# Nanobody variants against a Mesorhizobium OmpR/PhoB-type domain-containing protein

An isoleucine on a helix near the target's N-terminus marks the centre of this largely nonpolar site, where side chains from the starting nanobody's CDR2 and CDR3 meet. The target is an OmpR/PhoB-type domain-containing protein from an unclassified Mesorhizobium, possibly just one domain of it. All structures and effects on binding described here are computed predictions, not laboratory measurements.

Target sequence: MPTPAEIRLIYLMGQLAHNQSIVSKQDILVGLLNHEGSPTTDAISLLASMHHTLQWTRQSLHEAEAVYRARYAE

Starting nanobody: EVQLLESGGGLVQPGGSLRLSCAASGFPFDPYLMSWVRQAPGKGPEWVSGIVIALGLIYYADSVKGRFTISRDNSKNTLYLQMNSLRAEDTAVYYCARSWYYDGKLTIDYRGQGTLVTVSS

Computed backbone of the complex, before any changes:
């Protein structure tokens, strides 16, 4: 069974996959709005917020992976 | 669209072997906890084995350790369960599932229709 540290890695990996998916979908929406000539300001703001969350999740996963590997890679 | 399709079930004698396959599509395979879950007649679901390819992590329930092996073929997005030394109590419908942890608990968000394994003399 997974340890608490492994549960955190599995959780963060799933969150990263989810966050990447929603960023990709929002990026497509911005492109569609721009192609139509529709206002894009709100959609671009949301995309920027999503990128910030994505970067936070990447950093959190990187840190958790580093701690795990330092403990168990010996 | 997420799709999971199990195959490879059948009738086998005690001590025999089977290999189950799960064809997955519509999502990136590697970052998720991909699991095998089984449900015996009249019983609740039982988690059997799981793998997180991106992290190199593999898990087994105590009831199947040493007898079952989970593996994958990334070129085909396919998950396998090699079942050896089968026993009558392994009789169940086996499901492939995409899972993750929510609030510290294993949660299944997608599963296939299942494949029946019957272990009988």
């Amino acid at each position: 069974m997974p340890t608490p540290a492994e549960i955190r890695l599995i959780y963060l990996m799933g969150q990263l996959a989810h966050n990447q998916s929603i960023v990709s979908k929002q990026d497509i929406l911005v492109g569609l709005l721009n192609h139509e000539g529709s206002p894009t300001t709100d959609a671009i703001s949301l995309l920027a917020s999503m990128h910030h969350t994505l970067q936070w999740t990447r950093q959190s996963l990187h840190e958790a992976e580093a701690v795990y590997r330092a403990r168990y890679a010996e | 669209e997420v799709q999971l399709l199990e195959s490879g079930g059948g009738l086998v004698q005690p001590g025999g072997s089977l290999r189950l396959s799960c064809a997955a599509s519509g999502f990136p395979f590697d970052p998720y906890l991909m699991s095998w879950v089984r449900q015996a007649p009249g019983k609740g679901p039982e988690w059997v084995s799981g793998i997180v390819i991106a992290l190199g992590l593999i898990y087994y329930a105590d009831s199947v350790k040493g007898r079952f092996t989970i593996s994958r073929d990334n070129s085909k997005n396919t998950l396998y369960l090699q079942m050896n030394s089968l026993r009558a109590e392994d009789t169940a419908v086996y499901y492939c599932a995409r899972s993750w942890y929510y609030d510290g608990k294993l949660t299944i968000d997608y599963r296939g229709q299942g494949t029946l394994v019957t272990v009988s003399s």

Each variant is built on and compared with the current lead, initially the starting nanobody. Changes always refer to binder residues.

## Y32D

Predicted affinity falls with Y32D in CDR1. Binder Tyr32 rests against target Ala17, and the aspartate variant cannot be placed reliably. A short, charged side chain is probably a poor substitute for a ring covering a methyl group.

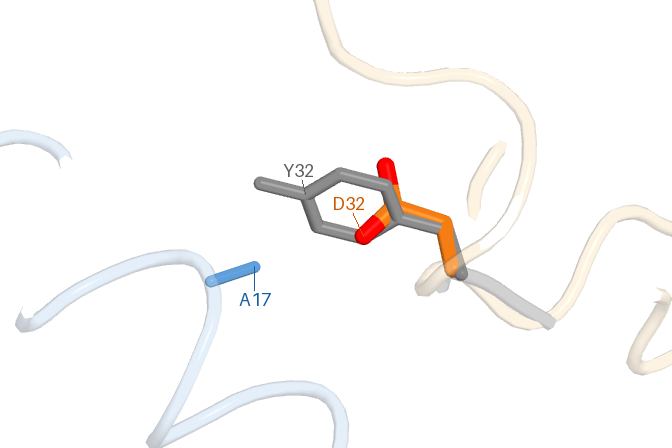
Y32D overlaid on the earlier pose near target Ala17, with the old side chain gray, the new one orange and the target blue. In every panel, a dashed line is a polar contact in that particular model; the text goes by what most predictions agree on, which may be fewer bonds.

## A54M/Y59M/Y101M

A54M/Y59M/Y101M is computed to be unfavorable. In CDR2, Ala54 touches target Met13, while Tyr59 covers target Met1, Pro2, Glu6 and Ile10 and hydrogen-bonds to Glu6. In CDR3, Tyr101 meets target Pro2, Ile7 and Ile10. The new arrangement is uncertain, but methionine supplies neither a flat ring nor a hydroxyl, which may explain the loss.

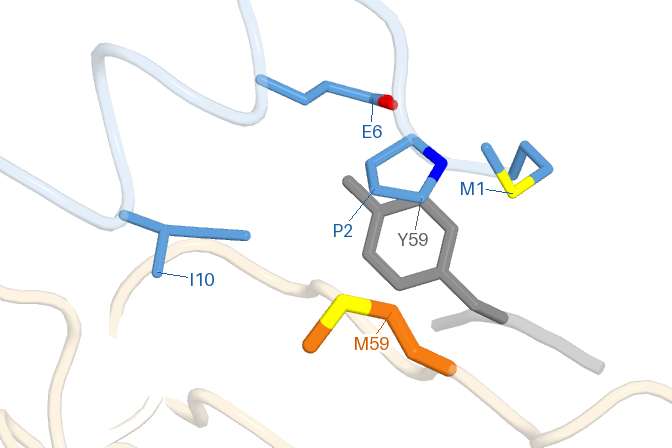
Y59M with target Met1, Pro2, Glu6 and Ile10.

## Y32S/L55F

Y32S/L55F is predicted to impair binding. Serine removes the ring beside target Ala17, and phenylalanine enlarges a CDR2 leucine lying among target Leu9, Ile10, Met13 and Glu65. With no dependable model of the complex, lost cover and crowding are both plausible causes.

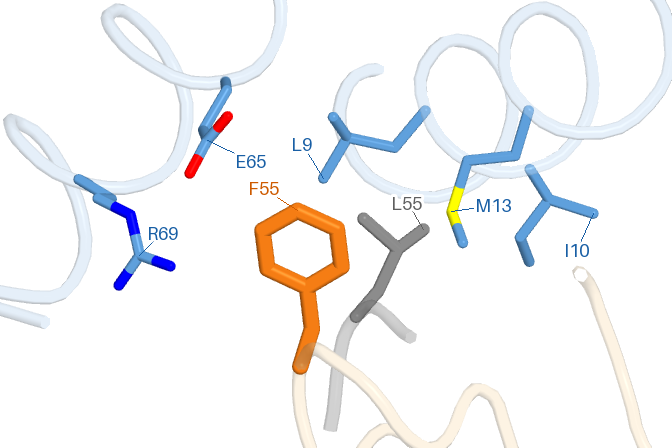
L55F among target Leu9, Ile10, Met13, Glu65 and Arg69.

## P31M

Predicted affinity rises with P31M in CDR1, and this variant becomes the current lead. Proline contacts target Met13 and Ala17; methionine keeps both and also reaches Leu16. Its longer, flexible side chain appears to suit this nonpolar stretch of helix, although removing proline may also relax the loop.

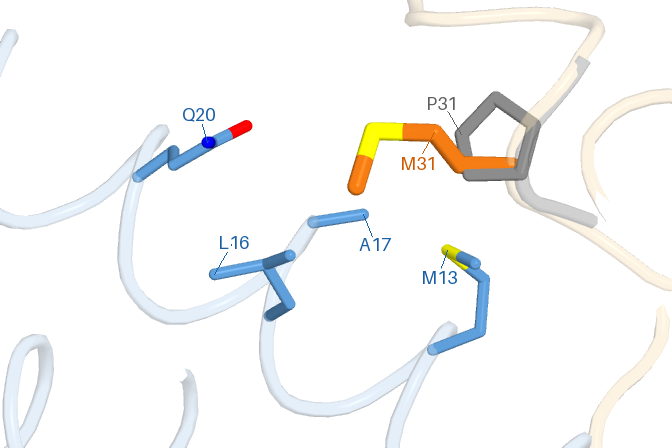
P31M beside target Met13, Leu16, Ala17 and Gln20.

## P28D/L55W/Y101F

P28D/L55W/Y101F is computed to be strongly unfavorable. In the current lead, CDR1 Pro28 only grazes target Ala17, binder Leu55 sits on target Leu9, Ile10 and Met13, and binder Tyr101 on target Pro2, Ile7 and Ile10. Tryptophan may be too bulky for the leucine's place, but the variant's geometry is unresolved and no change is isolated.

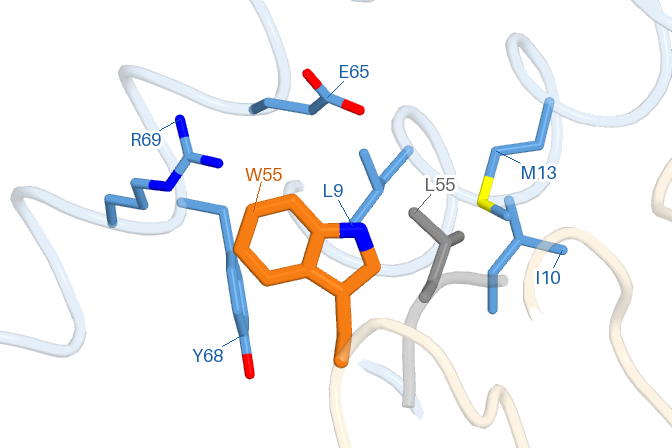
L55W with target Leu9, Ile10, Met13, Glu65, Tyr68 and Arg69.

## Y59W

With Y59W alone, predicted affinity falls sharply. Binder Tyr59 lies against target Met1, Pro2 and Glu6, hydrogen-bonding to the glutamate. Tryptophan can also donate a hydrogen bond, yet no trustworthy complex emerges. Its larger ring may be hard to accommodate alongside the current lead's other side chains.

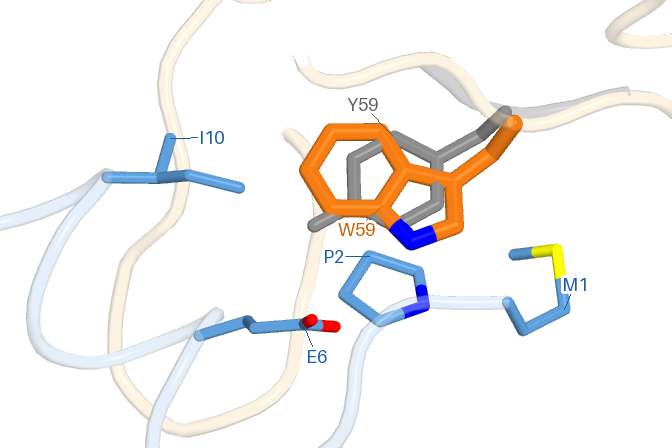
Y59W overlaid on the earlier pose, with target Met1, Pro2, Glu6 and Ile10.

## M31Y/W100N/Y101F

M31Y/W100N/Y101F is predicted to improve binding, and all three changes are carried forward. Binder Tyr31 keeps target Met13 and Ala17 but gives up Leu16. In CDR3, Trp100 leans on target Gly14 and His18, whereas Asn100 touches target Ile10 and hydrogen-bonds to the backbone of target Tyr11. Binder Phe101 retains target Pro2, Ile7 and Ile10, so those contacts need no hydroxyl.

The unchanged binder Tyr102 also gains contact with target Tyr11. A smaller residue at position 100 may let the loop settle closer to the helix, though the gain belongs to the combination.

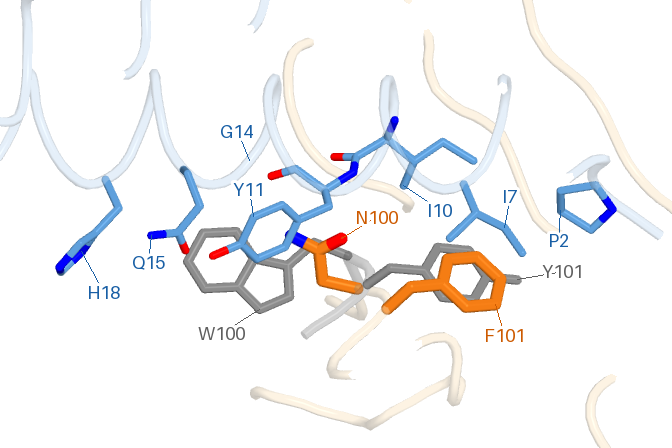
W100N/Y101F with target Pro2, Ile7, Ile10, Tyr11, Gly14, Gln15 and His18.

## Y31M/Y59G/G104D

Predicted affinity falls steeply for Y31M/Y59G/G104D, whose placement is uncertain. Methionine has already suited the patch around target Met13 and Ala17, so the other changes are likelier causes. Glycine removes the ring covering target Met1, Pro2, Glu6 and Ile10, along with its hydrogen bond. Aspartate adds charge where CDR3 Gly104 brushes target Ile7.

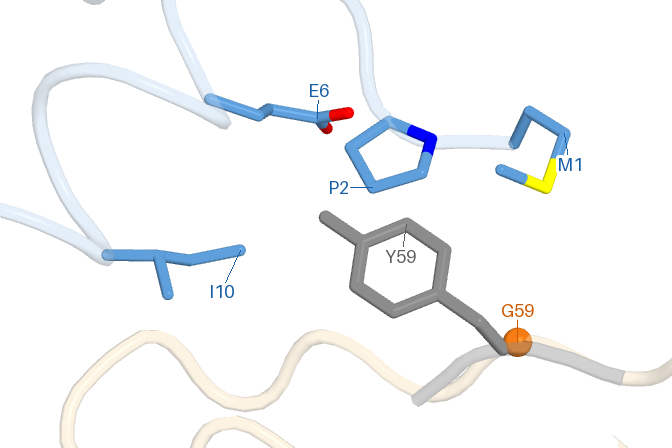
Y59G superimposed on the earlier pose, with target Met1, Pro2, Glu6 and Ile10.

## P28T/D30S/Y31F

The CDR1 combination P28T/D30S/Y31F is computed to be highly unfavorable. Binder Pro28 scarcely reaches target Ala17, Asp30 has no consistent partner, and phenylalanine preserves the ring that Tyr31 lays on target Met13 and Ala17. These contacts do not explain the result, and the variant yields no reliable structure to inspect.

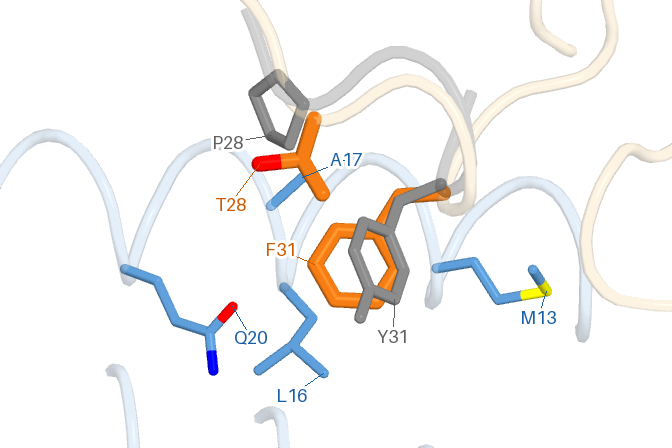
P28T/Y31F near target Met13, Leu16, Ala17 and Gln20.

## Y31M/Y59W

Y31M/Y59W is computed to be favorable and becomes the current lead. Binder Met31 regains target Leu16 alongside Met13 and Ala17. Binder Trp59 loses the tyrosine's contact with target Met1 but keeps Pro2, Glu6 and Ile10, including a hydrogen bond to Glu6. Elsewhere in CDR2, Leu57 gains target Tyr68, while Val52 and Leu55 leave target Ile10.

This sequence differs from the earlier Y59W variant only by W100N/Y101F. Tryptophan's fit therefore seems to depend on CDR3, perhaps because binder positions 59 and 101 share the surface around target Pro2 and Ile10.

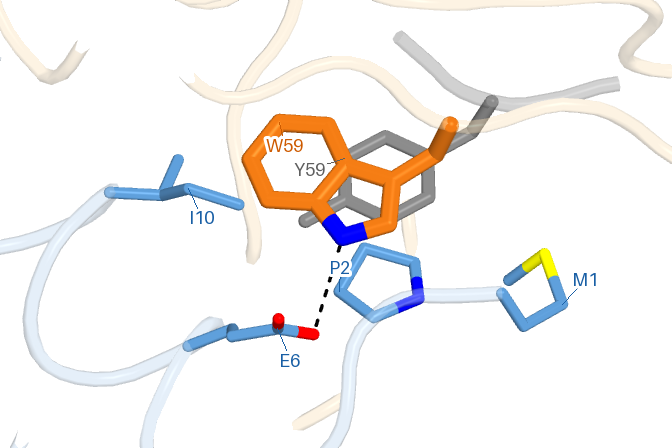
Y59W with target Met1, Pro2, Glu6 and Ile10.

## F101E

F101E is predicted to impair binding severely. Binder Phe101 nestles among target Met1, Pro2, Ile7 and Ile10, and the glutamate variant finds no convincing position. Burying a carboxylate among these nonpolar side chains would probably cost hydration with little in return.

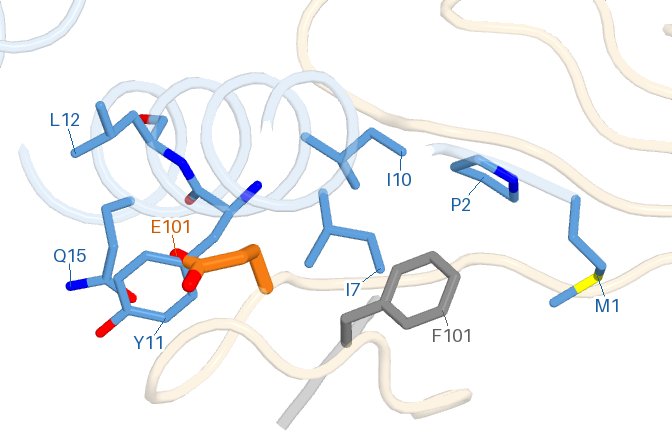
F101E overlaid on the earlier pose, with target residues including Met1, Pro2, Ile7 and Ile10.

## M31T/L57I/W59A

For M31T/L57I/W59A, predicted affinity falls far below the current lead's. Threonine has less reach toward target Met13, Leu16 and Ala17, and isoleucine alters the branching beside target Tyr68. Alanine can replace neither the indole on target Pro2 and Ile10 nor its bond to Glu6. Lost packing is a likely cause, though the new contacts are undetermined.

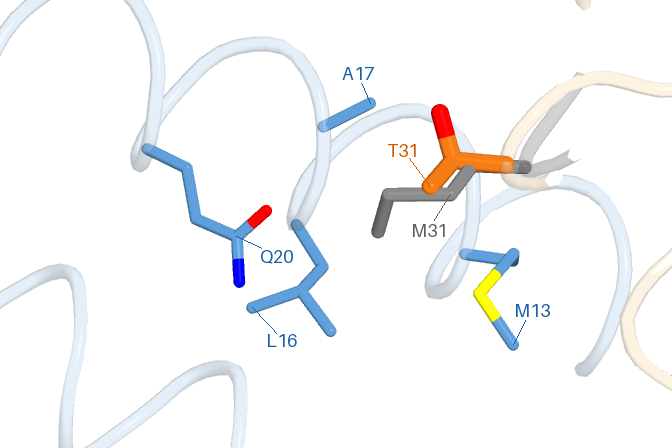
M31T set on the earlier pose, with target Met13, Leu16, Ala17 and Gln20.

## L57Y

L57Y is computed to be very unfavorable. Binder Leu57 touches target Tyr68, and although two tyrosines could in principle stack, the variant has no well-defined complex. The space may suit a compact aliphatic group better than a long, rigid ring.

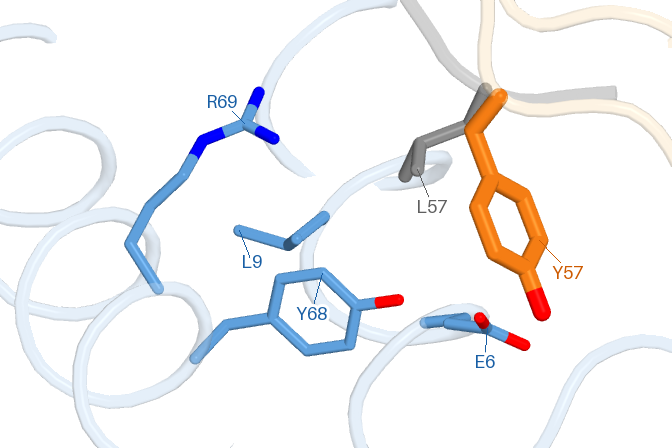
L57Y overlaid on the earlier pose, with target Glu6, Leu9, Tyr68 and Arg69.

## Y32T

Predicted affinity falls heavily with Y32T. Binder Tyr32 covers target Gly14 and Ala17, whose small size leaves room for a ring against the helix. The variant cannot be positioned with confidence; threonine, like aspartate and serine before it, is probably too short and polar to fill that space.

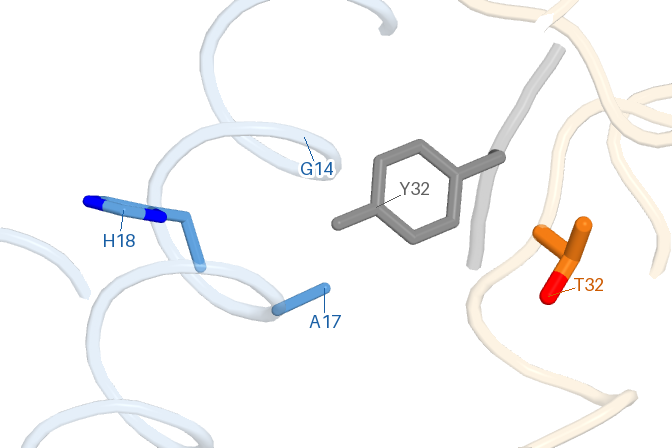
Y32T beside target Gly14, Ala17 and His18.

## L55K/W59Y/F101Q

L55K/W59Y/F101Q is predicted to impair binding greatly. Lysine brings charge to the leucine's place on target Leu9 and Met13, and glutamine puts an amide where phenylalanine covers target Met1, Pro2, Ile7 and Ile10. Tyrosine has already served beside target Glu6, so added polarity at the other two positions is the likelier cause, though no firm structure confirms it.

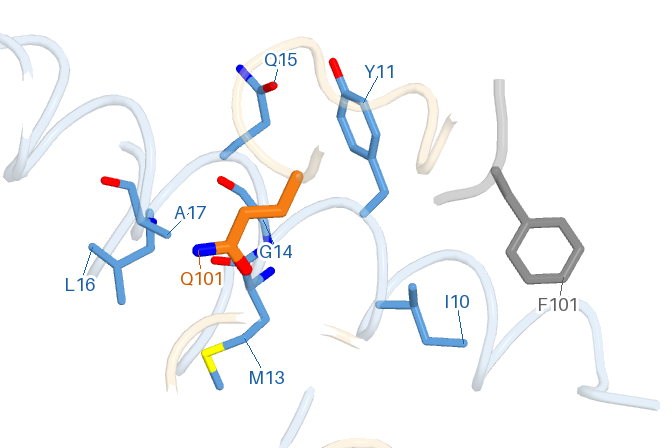
F101Q superimposed on the earlier pose, with target Ile10, Tyr11 and Met13 through Ala17.

## L55I/N100S

Predicted affinity falls sharply with L55I/N100S. Binder Leu55 contacts target Leu9 and Met13, and its backbone hydrogen-bonds to target Arg69. In the current lead, Asn100 only skims target Ile10, Tyr11 and Gly14. Isoleucine's branch near the backbone could disturb CDR2, or serine could reshape CDR3; the model is too uncertain to distinguish these.

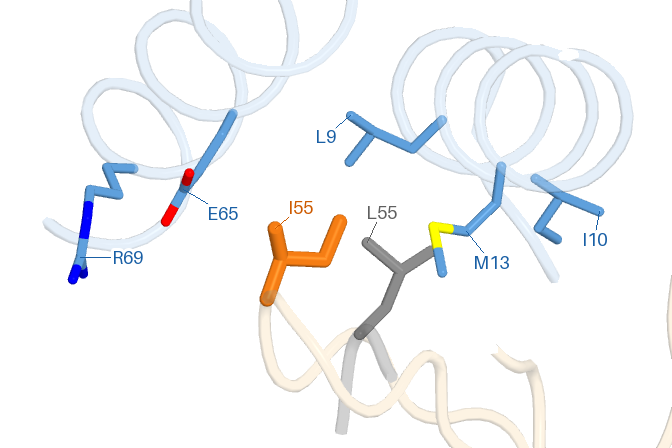
L55I among target Leu9, Ile10, Met13, Glu65 and Arg69.

## M31E/W59R

M31E/W59R is computed to be strongly unfavorable. Glutamate places charge by target Met13, Leu16 and Ala17. Arginine might pair with target Glu6, but it lacks the indole's broad nonpolar face for Pro2 and Ile10. No credible complex supports that salt bridge, and either change could be responsible.

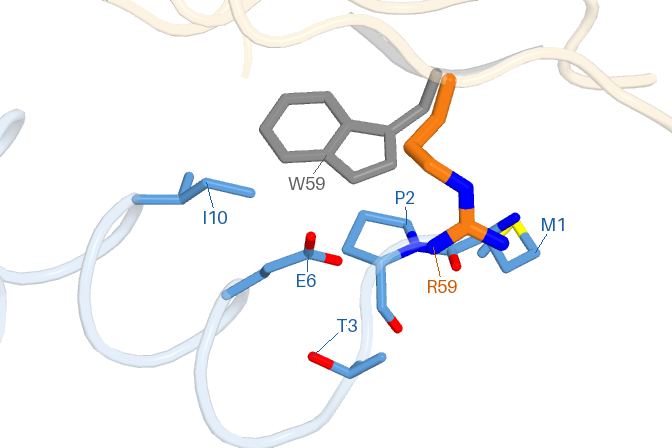
W59R set on the earlier pose, with target Met1, Pro2, Thr3, Glu6 and Ile10.

## F101H

F101H is predicted to impair binding by a wide margin. Histidine keeps a ring where phenylalanine meets target Met1, Pro2, Ile7 and Ile10, but it is smaller and more polar, and its placement is unclear. Together with F101E, this suggests that the position needs a sizeable hydrophobic surface.

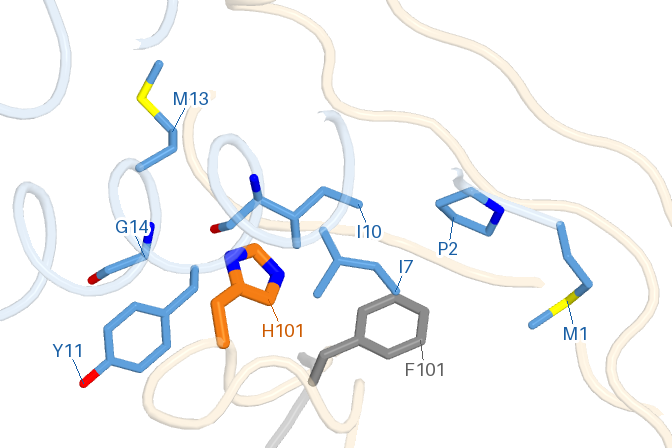
F101H overlaid on the earlier pose, with target residues including Met1, Pro2, Ile7 and Ile10.

## P31M/Y59W/W100N/Y101F

The best design overall comes from the Y31M/Y59W variant. It differs from the start by P31M/Y59W/W100N/Y101F and has far better predicted binding, with an interface modelled at moderate confidence.

Final nanobody: EVQLLESGGGLVQPGGSLRLSCAASGFPFDMYLMSWVRQAPGKGPEWVSGIVIALGLIWYADSVKGRFTISRDNSKNTLYLQMNSLRAEDTAVYYCARSNFYDGKLTIDYRGQGTLVTVSS

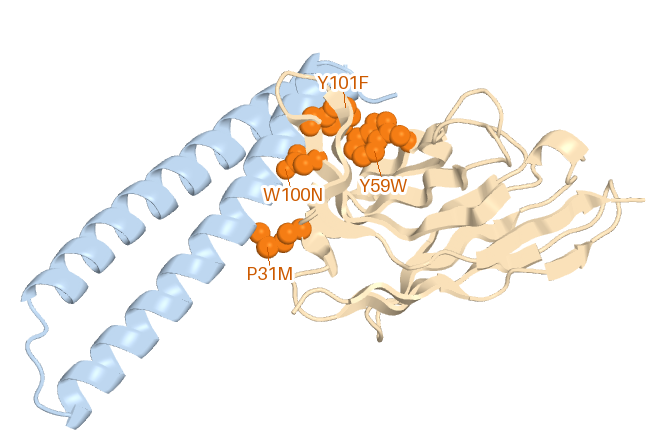
The whole final complex, with the target pale blue, the binder pale orange and side chains that differ from the start as orange spheres.

## What this target wants from a binder

The predictions favor nonpolar cover along the target's N-terminal helix. Around target Pro2, Ile7 and Ile10, binder position 101 suits a hydrophobic ring, phenylalanine or tyrosine. Position 59 suits an aromatic hydrogen-bond donor for target Glu6, with tryptophan favored only in a design that also carries Asn100 and Phe101.

Farther along, the models favor binder Met31 across target Met13, Leu16 and Ala17, though tyrosine is also accommodated, and binder Tyr32 over target Gly14 and Ala17. Binder Leu55 on target Leu9 and Met13, and binder Leu57 on target Tyr68, complete the core.

The predictions argue against charge or small polar groups at these packing positions, removing the ring at 59, and aromatic bulk at 57 and possibly 55. The evidence is clearest at positions 32, 57 and 101, where single changes isolate the effect.